# Fitting a helical minibinder to a bacterial DUF1579 protein

A surface that mixes greasy side chains, exposed backbone and negative charge asks a binder to handle several kinds of chemistry at once. Our target, a bacterial DUF1579 domain-containing protein, has such a site: its strands display aromatic and aliphatic residues, while the neighboring loops are rich in glycine and acidic side chains.

The target sequence: MTDREREFTEQMRNVVLIGNFTIEGRERRDGLPERYEITEVSKLEGDRWRFNARVKYGNVDVTLPVVVPMVWAGDTPMISITDFAIPGLGDEFGARVVFYDNRYAGTWDHGEYGGMMYGTIEPLAGQ

The starting minibinder, 83 residues long: FSREELKEALQKLKEKLQALLKSGKITSDSMTKILIEMMRQPVFSEDIVGEFVSIVVDNTAKGVTPAEIGQLLIEHAEKLMAQ

This is the structural model for those sequences.
């Protein structure tokens, strides 16, 4: 692993992504809250990375391993998800997300639906 | 949003689910799109959307078919409309 890859791995250990997402065509233009707990990220073979994300929504509390390609714009990491399948939820999930300076920002899509997503990266241990 | 507006939205949701069931075109993907469409509509609170999400996710994990889950969503909409 390169130095930037090691640095990202440590920066994403036990963090929470707290922010908002939008849905295009929603009558109100306000963002909806989102929260992703990341226990760790791991480099696999090639450009693939595994994110262990815990998602809570309503009564749902699940951990989803997400294996996705990650690319670098200089020292800025970006995940690029196309046609990602989640068992039971379909196979048209996409996202383009950059991580920089304790912030994340990007787009999400599922079929004809999509929007923006953005927020801060904060230590999980203080929750 | 009024009780009547919520009931009207739930009725439309139920009709869409019934149409998918009748056509035999209900899948995990079409169910996820229904959940996203609910999130797009402000009349559905986060708590209400969370109930529908939980039904889909929990029953999918148990191996319940999309058609059976679609029926469970219809029943839940009917329950909320009766409150």
């Amino acid at each position: 692993m390169t130095d930037r890859e090691r640095e990202f791995t440590e920066q994403m250990r036990n963090v929470v992504l707290i922010g908002n997402f939008t849905i295009e065509g929603r009558e109100r233009r306000d963002g909806l809250p989102e929260r992703y707990e990341i226990t760790e990220v791991s480099k696999l073979e090639g450009d693939r990375w595994r994110f262990n994300a815990r998602v809570k929504y309503g009564n749902v509390d699940v951990t989803l391993p997400v294996v996705v390609p990650m690319v670098w714009a200089g020292d800025t990491p970006m995940i690029s998800i196309t046609d990602f399948a989640i068992p039971g939820l379909g196979d048209e999930f996409g996202a383009r997300v950059v991580f920089y300076d304790n912030r994340y920002a990007g787009t999400w899509d599922h079929g004809e639906y999509g929007g923006m997503m953005y927020g801060t990266i904060e230590p999980l241990a203080g929750q | 949003f009024s009780r009547e507006e919520l009931k009207e939205a739930l009725q439309k949701l139920k009709e869409k689910l019934q149409a998918l069931l009748k056509s035999g075109k209900i899948t995990s993907d079409s169910m996820t799109k229904i959940l996203i469409e609910m999130m797009r509509q402000p009349v559905f609170s986060e708590d209400i959307v969370g109930e529908f999400v939980s039904i889909v996710v929990d029953n999918t994990a148990k191996g319940v078919t999309p058609a059976e889950i679609g029926q469970l969503l219809i029943e839940h909409a009917e329950k909320l409309m009766a409150q």

All structures and binding changes here are computed predictions, not laboratory observations. Each step makes one or two substitutions in the incumbent, the best binder so far, and is judged against it.

## The aromatic patch and the adjoining binder loop

Step 1. Under Met39→Asp + Glu46→Val, predicted binding to the target is far worse. In the incumbent, Met39 on helix 2 nestles among the target's Phe21, Ile23 and Tyr57, while Glu46 on helix 3 only grazes target Pro33 and Tyr57. The variant cannot be placed reliably. Putting a carboxylate into a hydrophobic patch is a plausible cause, though the two substitutions are not separated.

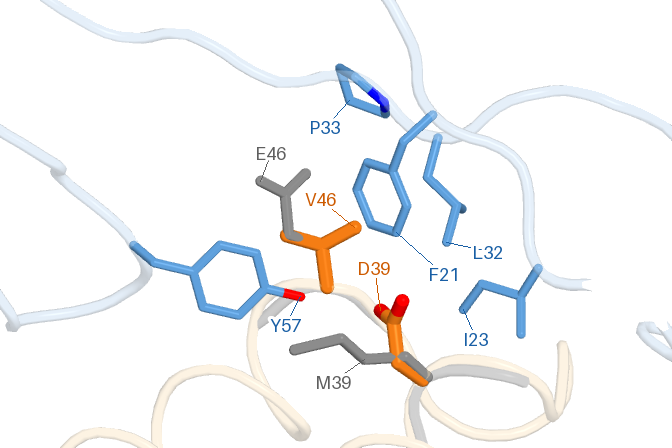
Met39→Asp + Glu46→Val laid onto the incumbent's pose, with old side chains gray, new ones orange, and target Phe21, Ile23, Pro33 and Tyr57 blue. Only one of the repeated predictions is pictured each time, with dashes for its possible hydrogen bonds; the text goes by what most predictions agree on, which may be fewer bonds.

Step 2. Gln41→Thr is expected to leave affinity about as it is. Gln41, in the loop after helix 2, only brushes the target's Arg26, and threonine finds no lasting partner. Binder Pro42 loses touch with target Glu27 and Arg28, while binder Ile36 picks up target Ile23. These loop contacts seem to matter little, and Gln41 stays.

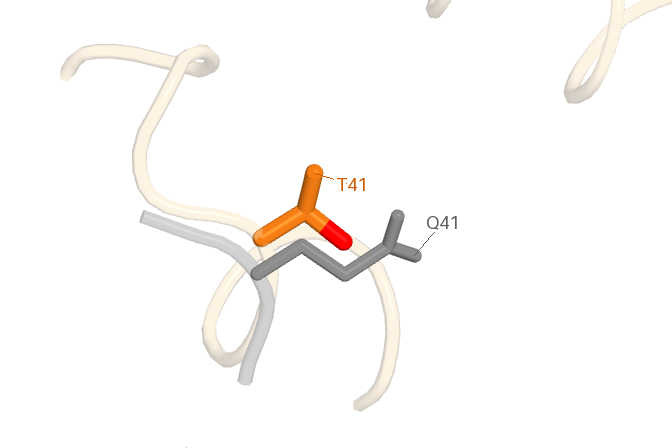
Gln41→Thr, with no target residue near enough to be drawn.

Step 3. As a result of Phe1→Trp + Met39→Trp, predicted affinity is lost. Binder Phe1 has no stable contact with the target, so suspicion falls on position 39, where a rigid indole may not fit the space that flexible methionine fills. That remains an inference, since both changed together and the variant has no dependable bound structure.

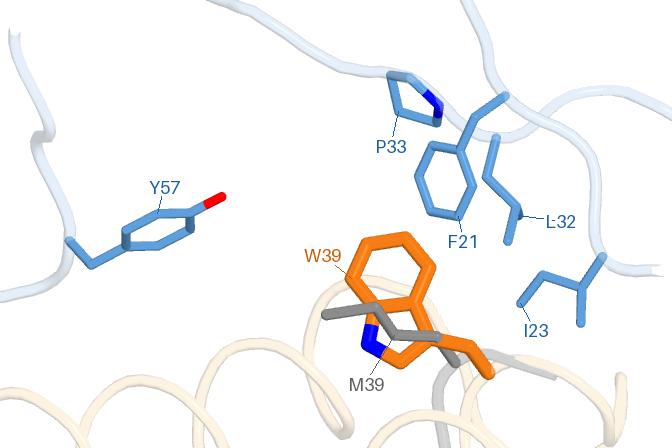
Met39→Trp beside target Phe21, Ile23 and Tyr57.

## The target's glycine-rich, acidic loop

Step 4. According to the structural model, Asp29→Pro leaves binding essentially unaffected. Asp29, early in helix 2, hydrogen-bonds to the target's His110 but sits close to the like charges of target Asp91 and Glu92. Proline makes no steady contact, and binder Lys33 loses its salt bridge to target Glu112. Relief from repulsion may roughly cancel the lost interactions, and the incumbent stands.

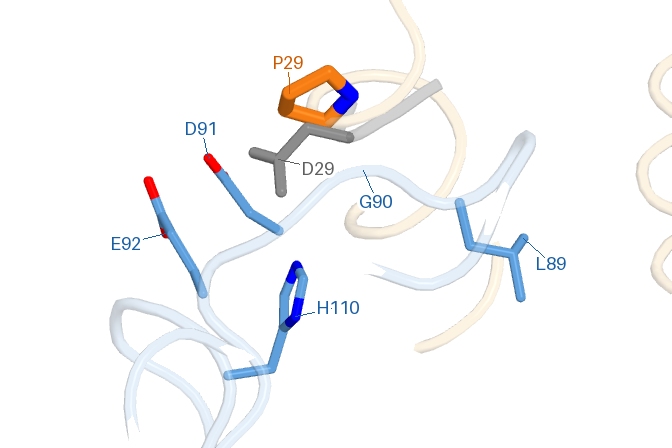
Asp29→Pro near target Asp91, Glu92 and His110.

Step 5. What is modeled here is Thr60→His, and it appears to enhance binding greatly. Threonine on helix 3 simply rests against the target's Gly88. Histidine covers target Pro87 as well and hydrogen-bonds to the Gly88 backbone, while binder Val56 gains contact with target Leu89. Glycine leaves its backbone accessible, which probably suits a longer side chain with a polar ring. His60 is carried forward.

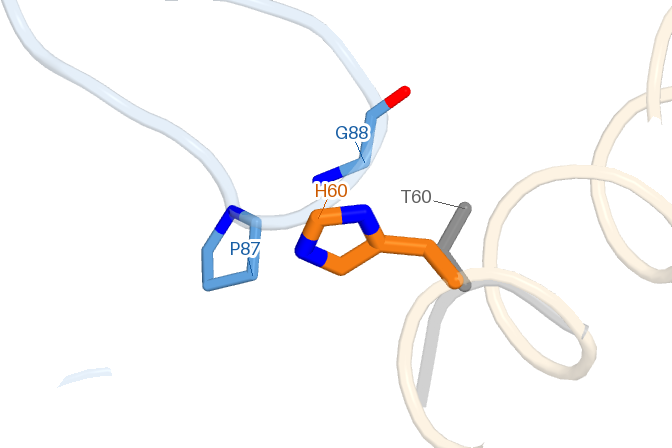
Thr60→His beside target Pro87 and Gly88.

## Along the faces of helices 2 and 3

Step 6. After Glu37→Met + Ser54→Glu, the binder is predicted to lose affinity relative to the incumbent. Glu37 had hydrogen-bonded to the target's Tyr113, and Ser54 to the backbone of target Asn59. Both bonds vanish and the binder sits differently, with Met37 against target Phe93 and His110, and Glu54 against target Val60. The original polar contacts may help set the orientation, but neither substitution can be blamed alone.

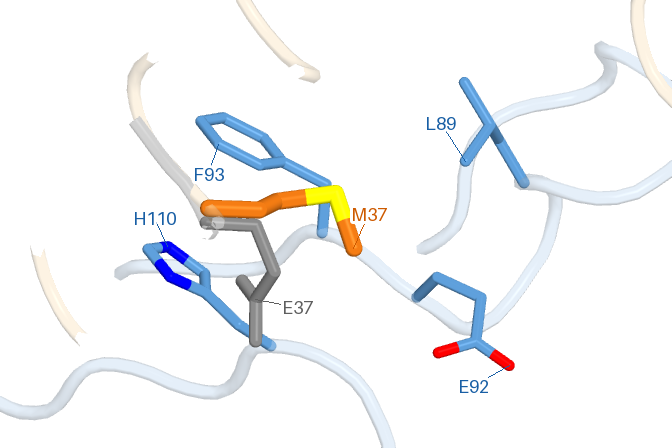
Glu37→Met, with the old binder laid onto the new pose, near target Phe93 and His110.

Step 7. Under Val56→Trp, computed binding is much worse. Valine on helix 3 lies against the target's Leu89, and with tryptophan no trustworthy pose emerges. There is probably too little room for so large a ring between the helix and the target loop.

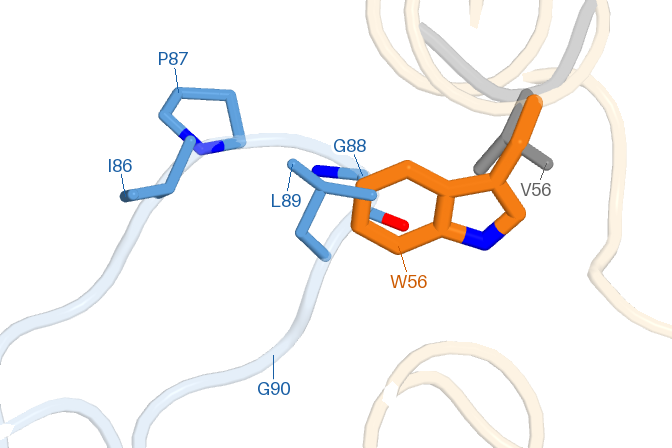
Val56→Trp laid onto the incumbent's pose, beside target residues Ile86 through Gly90.

Step 8. Glu46→Asn weakens predicted affinity for the target. Glutamate leans on the target's Pro33, whereas the shorter asparagine hardly reaches it or neighboring Leu32. Binder Met39 also loses target Tyr57, and binder Thr32 no longer presses against target Leu89, although binder Ile36 gains target Ile23. Reach at position 46 may help keep the binder seated.

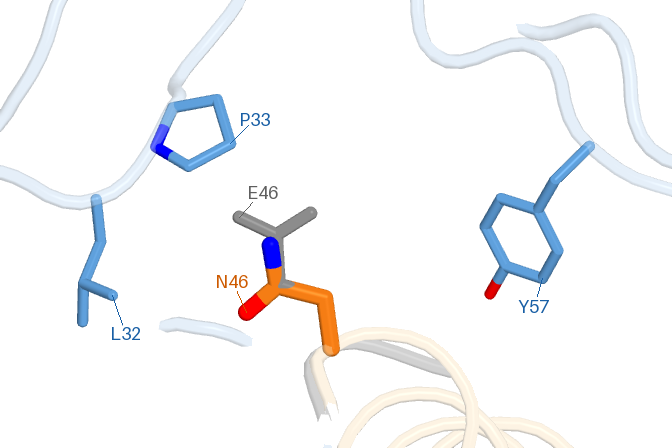
Glu46→Asn near target Leu32, Pro33 and Tyr57.

## Where helix 2 meets the acidic residues

Step 9. As a result of Asp29→His, modeled affinity drops. In this incumbent, Asp29 touches the target's Gly90 and Glu92 and hydrogen-bonds to the backbone of target Asp91. Histidine bonds to Glu92 instead, and binder Lys33 loses both its salt bridge to that residue and its contact with target His110. Removing the negative charge apparently does not pay for this disruption.

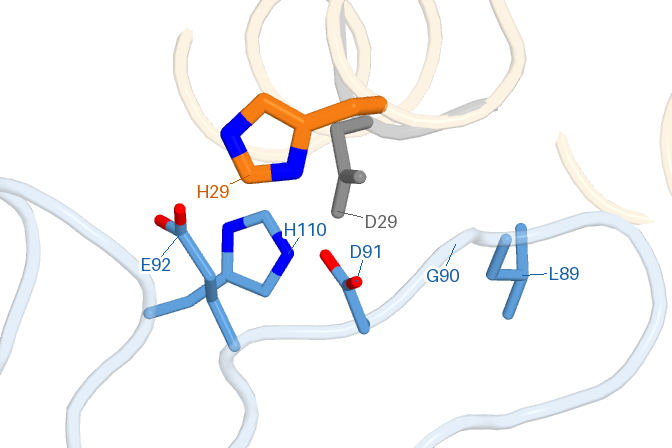
Asp29→His among target Gly90, Asp91, Glu92 and His110.

Step 10. According to the structural model, Asp29→Asn increases binding. Asparagine keeps the contacts with target Gly90 and Glu92 and the bond to the backbone of target Asp91, and adds a hydrogen bond to the Asp91 side chain. The likely advantage over proline and histidine is that it sheds the charge while preserving aspartate's shape and backbone partner. Asn29 joins the incumbent.

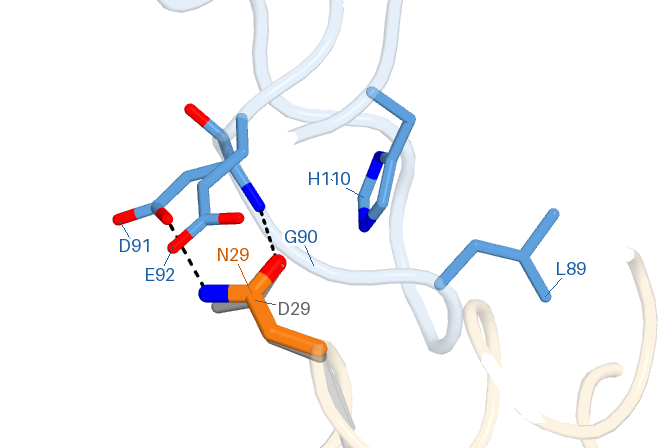
Asp29→Asn among target Gly90, Asp91, Glu92 and His110.

## Helix 3 beside the target's strands

Step 11. The substitution modeled next is Val57→Leu, and it appears to leave binding about the same. Either side chain meets the target's Leu89. Binder Glu46 and Ser54 gain hydrogen bonds to target Gly58 and Asn59, respectively, while binder Asn29 and Val56 lose some contact with the acidic loop. The trade looks even, and valine is retained.

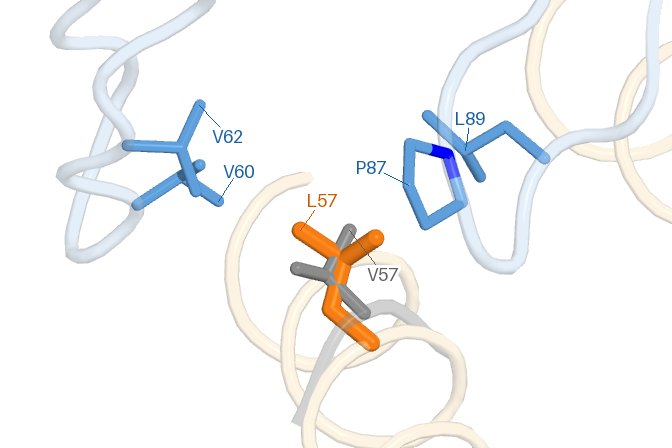
Val57→Leu near target Val60, Val62 and Leu89.

Step 12. After Val53→Met, the binder is expected to show parity with the incumbent. Valine only skims the target's Val60, while methionine extends to target Tyr57. Binder Asn29 meanwhile slips from target Gly90 and Glu92, which may offset the new hydrophobic contact. The substitution is not kept.

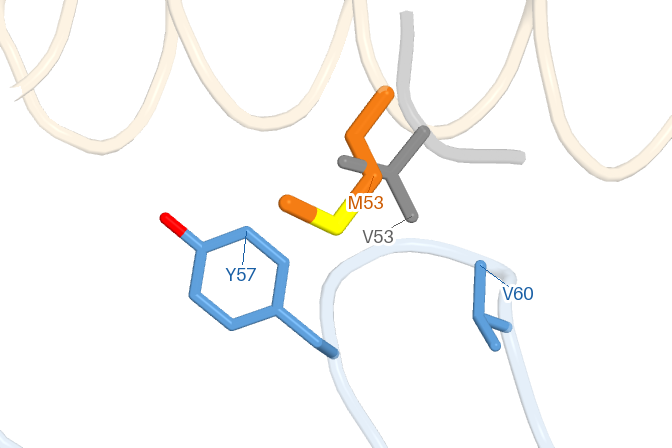
Val53→Met beside target Tyr57 and Val60.

Step 13. Under Glu46→Gln, predicted binding is practically unaffected. The side chain shifts from the target's Pro33 to its Tyr57. Since glutamine is tolerated and the shorter asparagine was not, length seems to count for more than charge here. Glu46 remains.

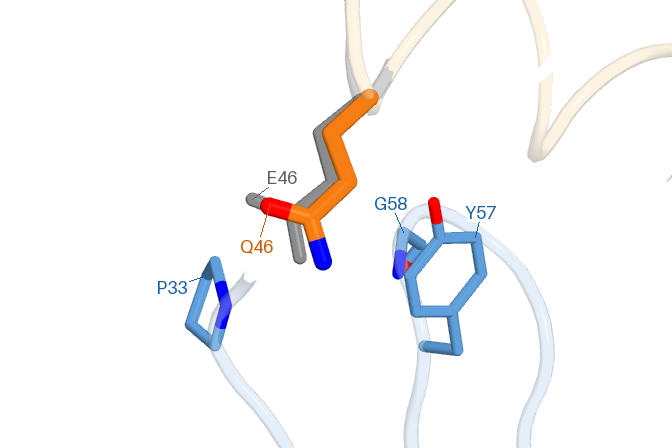
Glu46→Gln near target Pro33, Tyr57 and Gly58.

## Around the target's Leu89 and His110

Step 14. Thr32→Phe sharply weakens computed affinity. Thr32 on helix 2 hydrogen-bonds to the backbone of target Leu89 while tucked against target Phe93 and His110. The variant has no convincing placement. Phenylalanine lacks the hydroxyl and adds considerable bulk, and either change could spoil such a close fit.

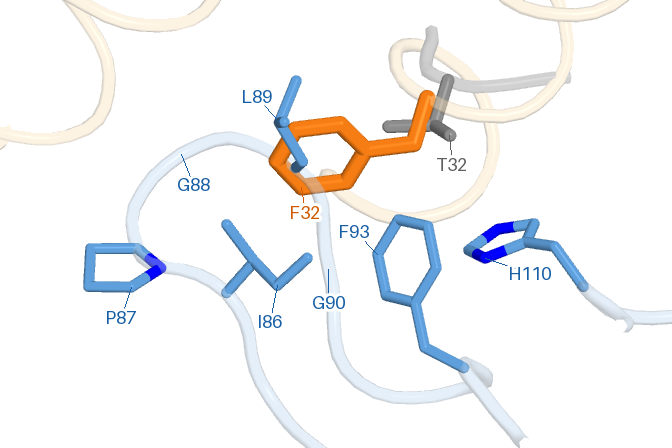
Thr32→Phe laid onto the incumbent's pose, near target Leu89, Phe93 and His110.

Step 15. As a result of Leu13→Val + Val57→Leu, predicted affinity is gained. Leu57 keeps valine's contact with the target's Leu89 and now reaches target Val62 too. Position 13, on helix 1, has no steady target contact before or after. Because Val57→Leu alone was neutral in this same incumbent, Val13 appears to contribute, perhaps by changing how the helices settle together, though the contacts do not show how. Both substitutions are carried forward.

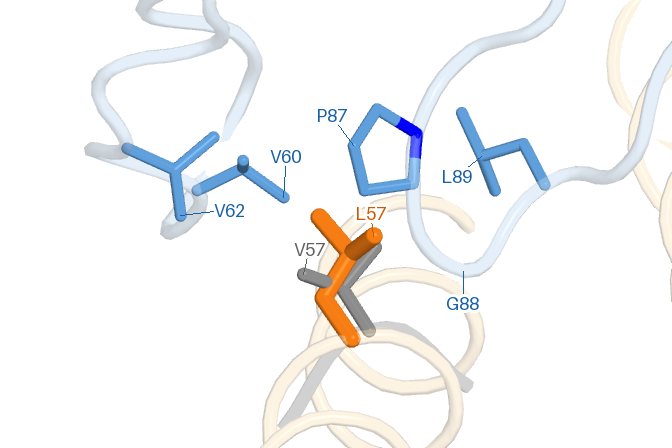
Val57→Leu among target Val60, Val62 and Leu89.

Step 16. According to the structural model, Asn29→Ser + Lys33→Tyr decreases binding. Serine gives up asparagine's hydrogen bonds to target Asp91 and His110 and makes only glancing contact. Tyrosine still lies against target His110 and Tyr113, but replaces lysine's salt bridge to target Glu92 with a hydrogen bond. Binder Leu57 also loses target Val62. Either substitution, or both, could be responsible.

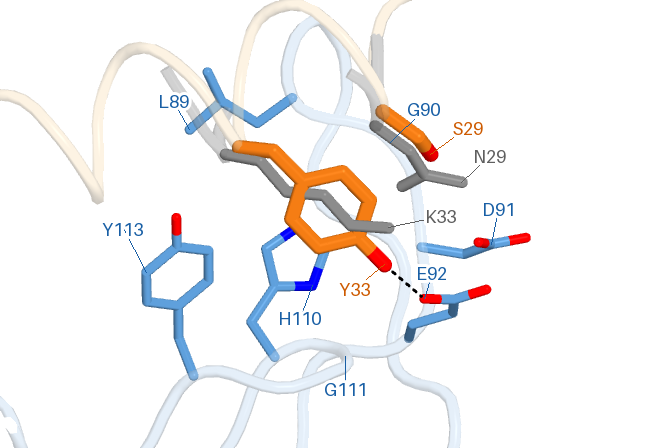
Asn29→Ser + Lys33→Tyr near target Asp91, Glu92, His110 and Tyr113.

## The turn between the target's Tyr57 and Val60

Step 17. What is modeled in this case is Ser54→Lys, and it appears to make little difference to binding. Serine is scarcely in touch with the target's Asn59 and Val60, while lysine lies along Asn59. Such a contact from a flexible, charged side chain may be worth little, and serine stays.

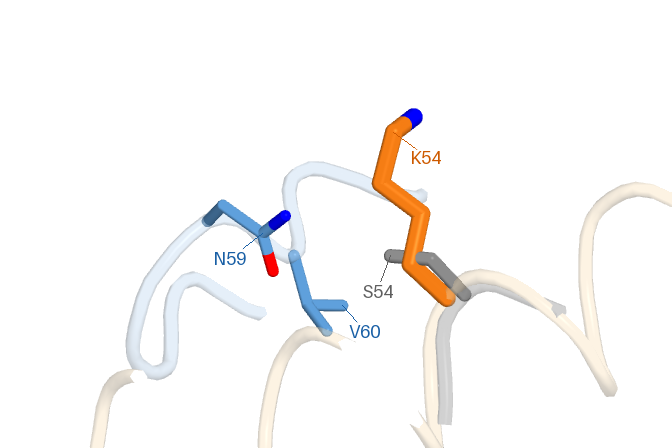
Ser54→Lys beside target Asn59 and Val60.

Step 18. After Val53→Met, now alongside Val13 and Leu57, predicted affinity is level with the incumbent's. Both side chains contact the target's Val60. Binder Glu46 and Ser54 gain hydrogen bonds to target Gly58 and Asn59, respectively, with no evident net benefit, so valine is kept.

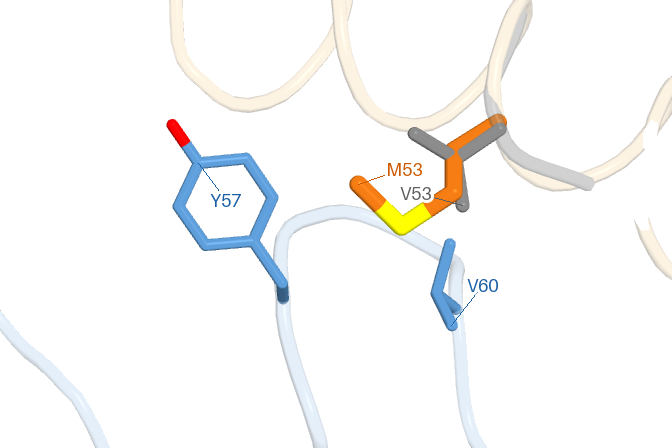
Val53→Met near target Tyr57 and Val60.

## The interface as a whole

The best design of the series comes from step 15 and carries Leu13→Val + Asp29→Asn + Val57→Leu + Thr60→His. It is predicted to bind far better than the start, and its interface is modeled with confidence.

Its sequence: FSREELKEALQKVKEKLQALLKSGKITSNSMTKILIEMMRQPVFSEDIVGEFVSIVLDNHAKGVTPAEIGQLLIEHAEKLMAQ

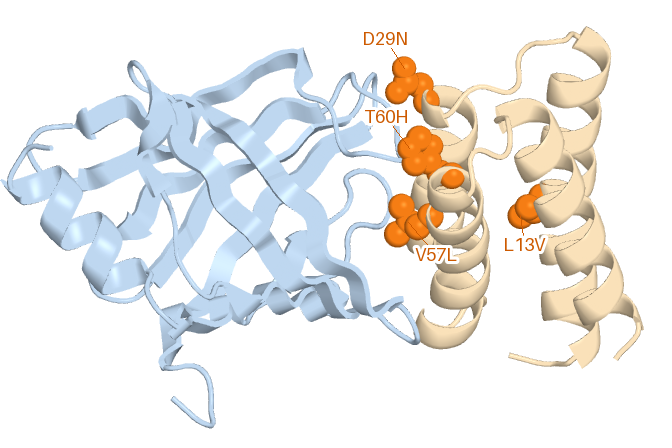
The whole final complex, with the target pale blue, the binder pale orange, and side chains that differ from the start as orange spheres.

On binder helix 2, the predictions favor a neutral amide at position 29, bonding to the target's acidic loop, and a small hydroxyl-bearing residue at 32. The best design also keeps Lys33 paired with target Glu92, Ile36 against target Trp108, Glu37 bonded to target Tyr113, and Met39 in the hydrophobic patch with Arg40 alongside, although none of these is tested alone.

On helix 3, the clearest predicted gain comes from histidine at 60, reaching the backbone of target Gly88. The predictions also favor a compact residue at 56, a side chain of glutamate's length at 46, and leucine at 57 when paired with valine at 13. Binder positions 41, 53 and 54 each tolerate a lone substitution without profiting from it.

The models argue most strongly against large aromatics at binder positions 32 and 56. They also disfavor histidine or a negative charge at 29 and, less certainly, a carboxylate or a bulky ring at 39. Overall, they favor side chains that fit the available space and offer hydrogen bonds to this target's exposed loop backbone.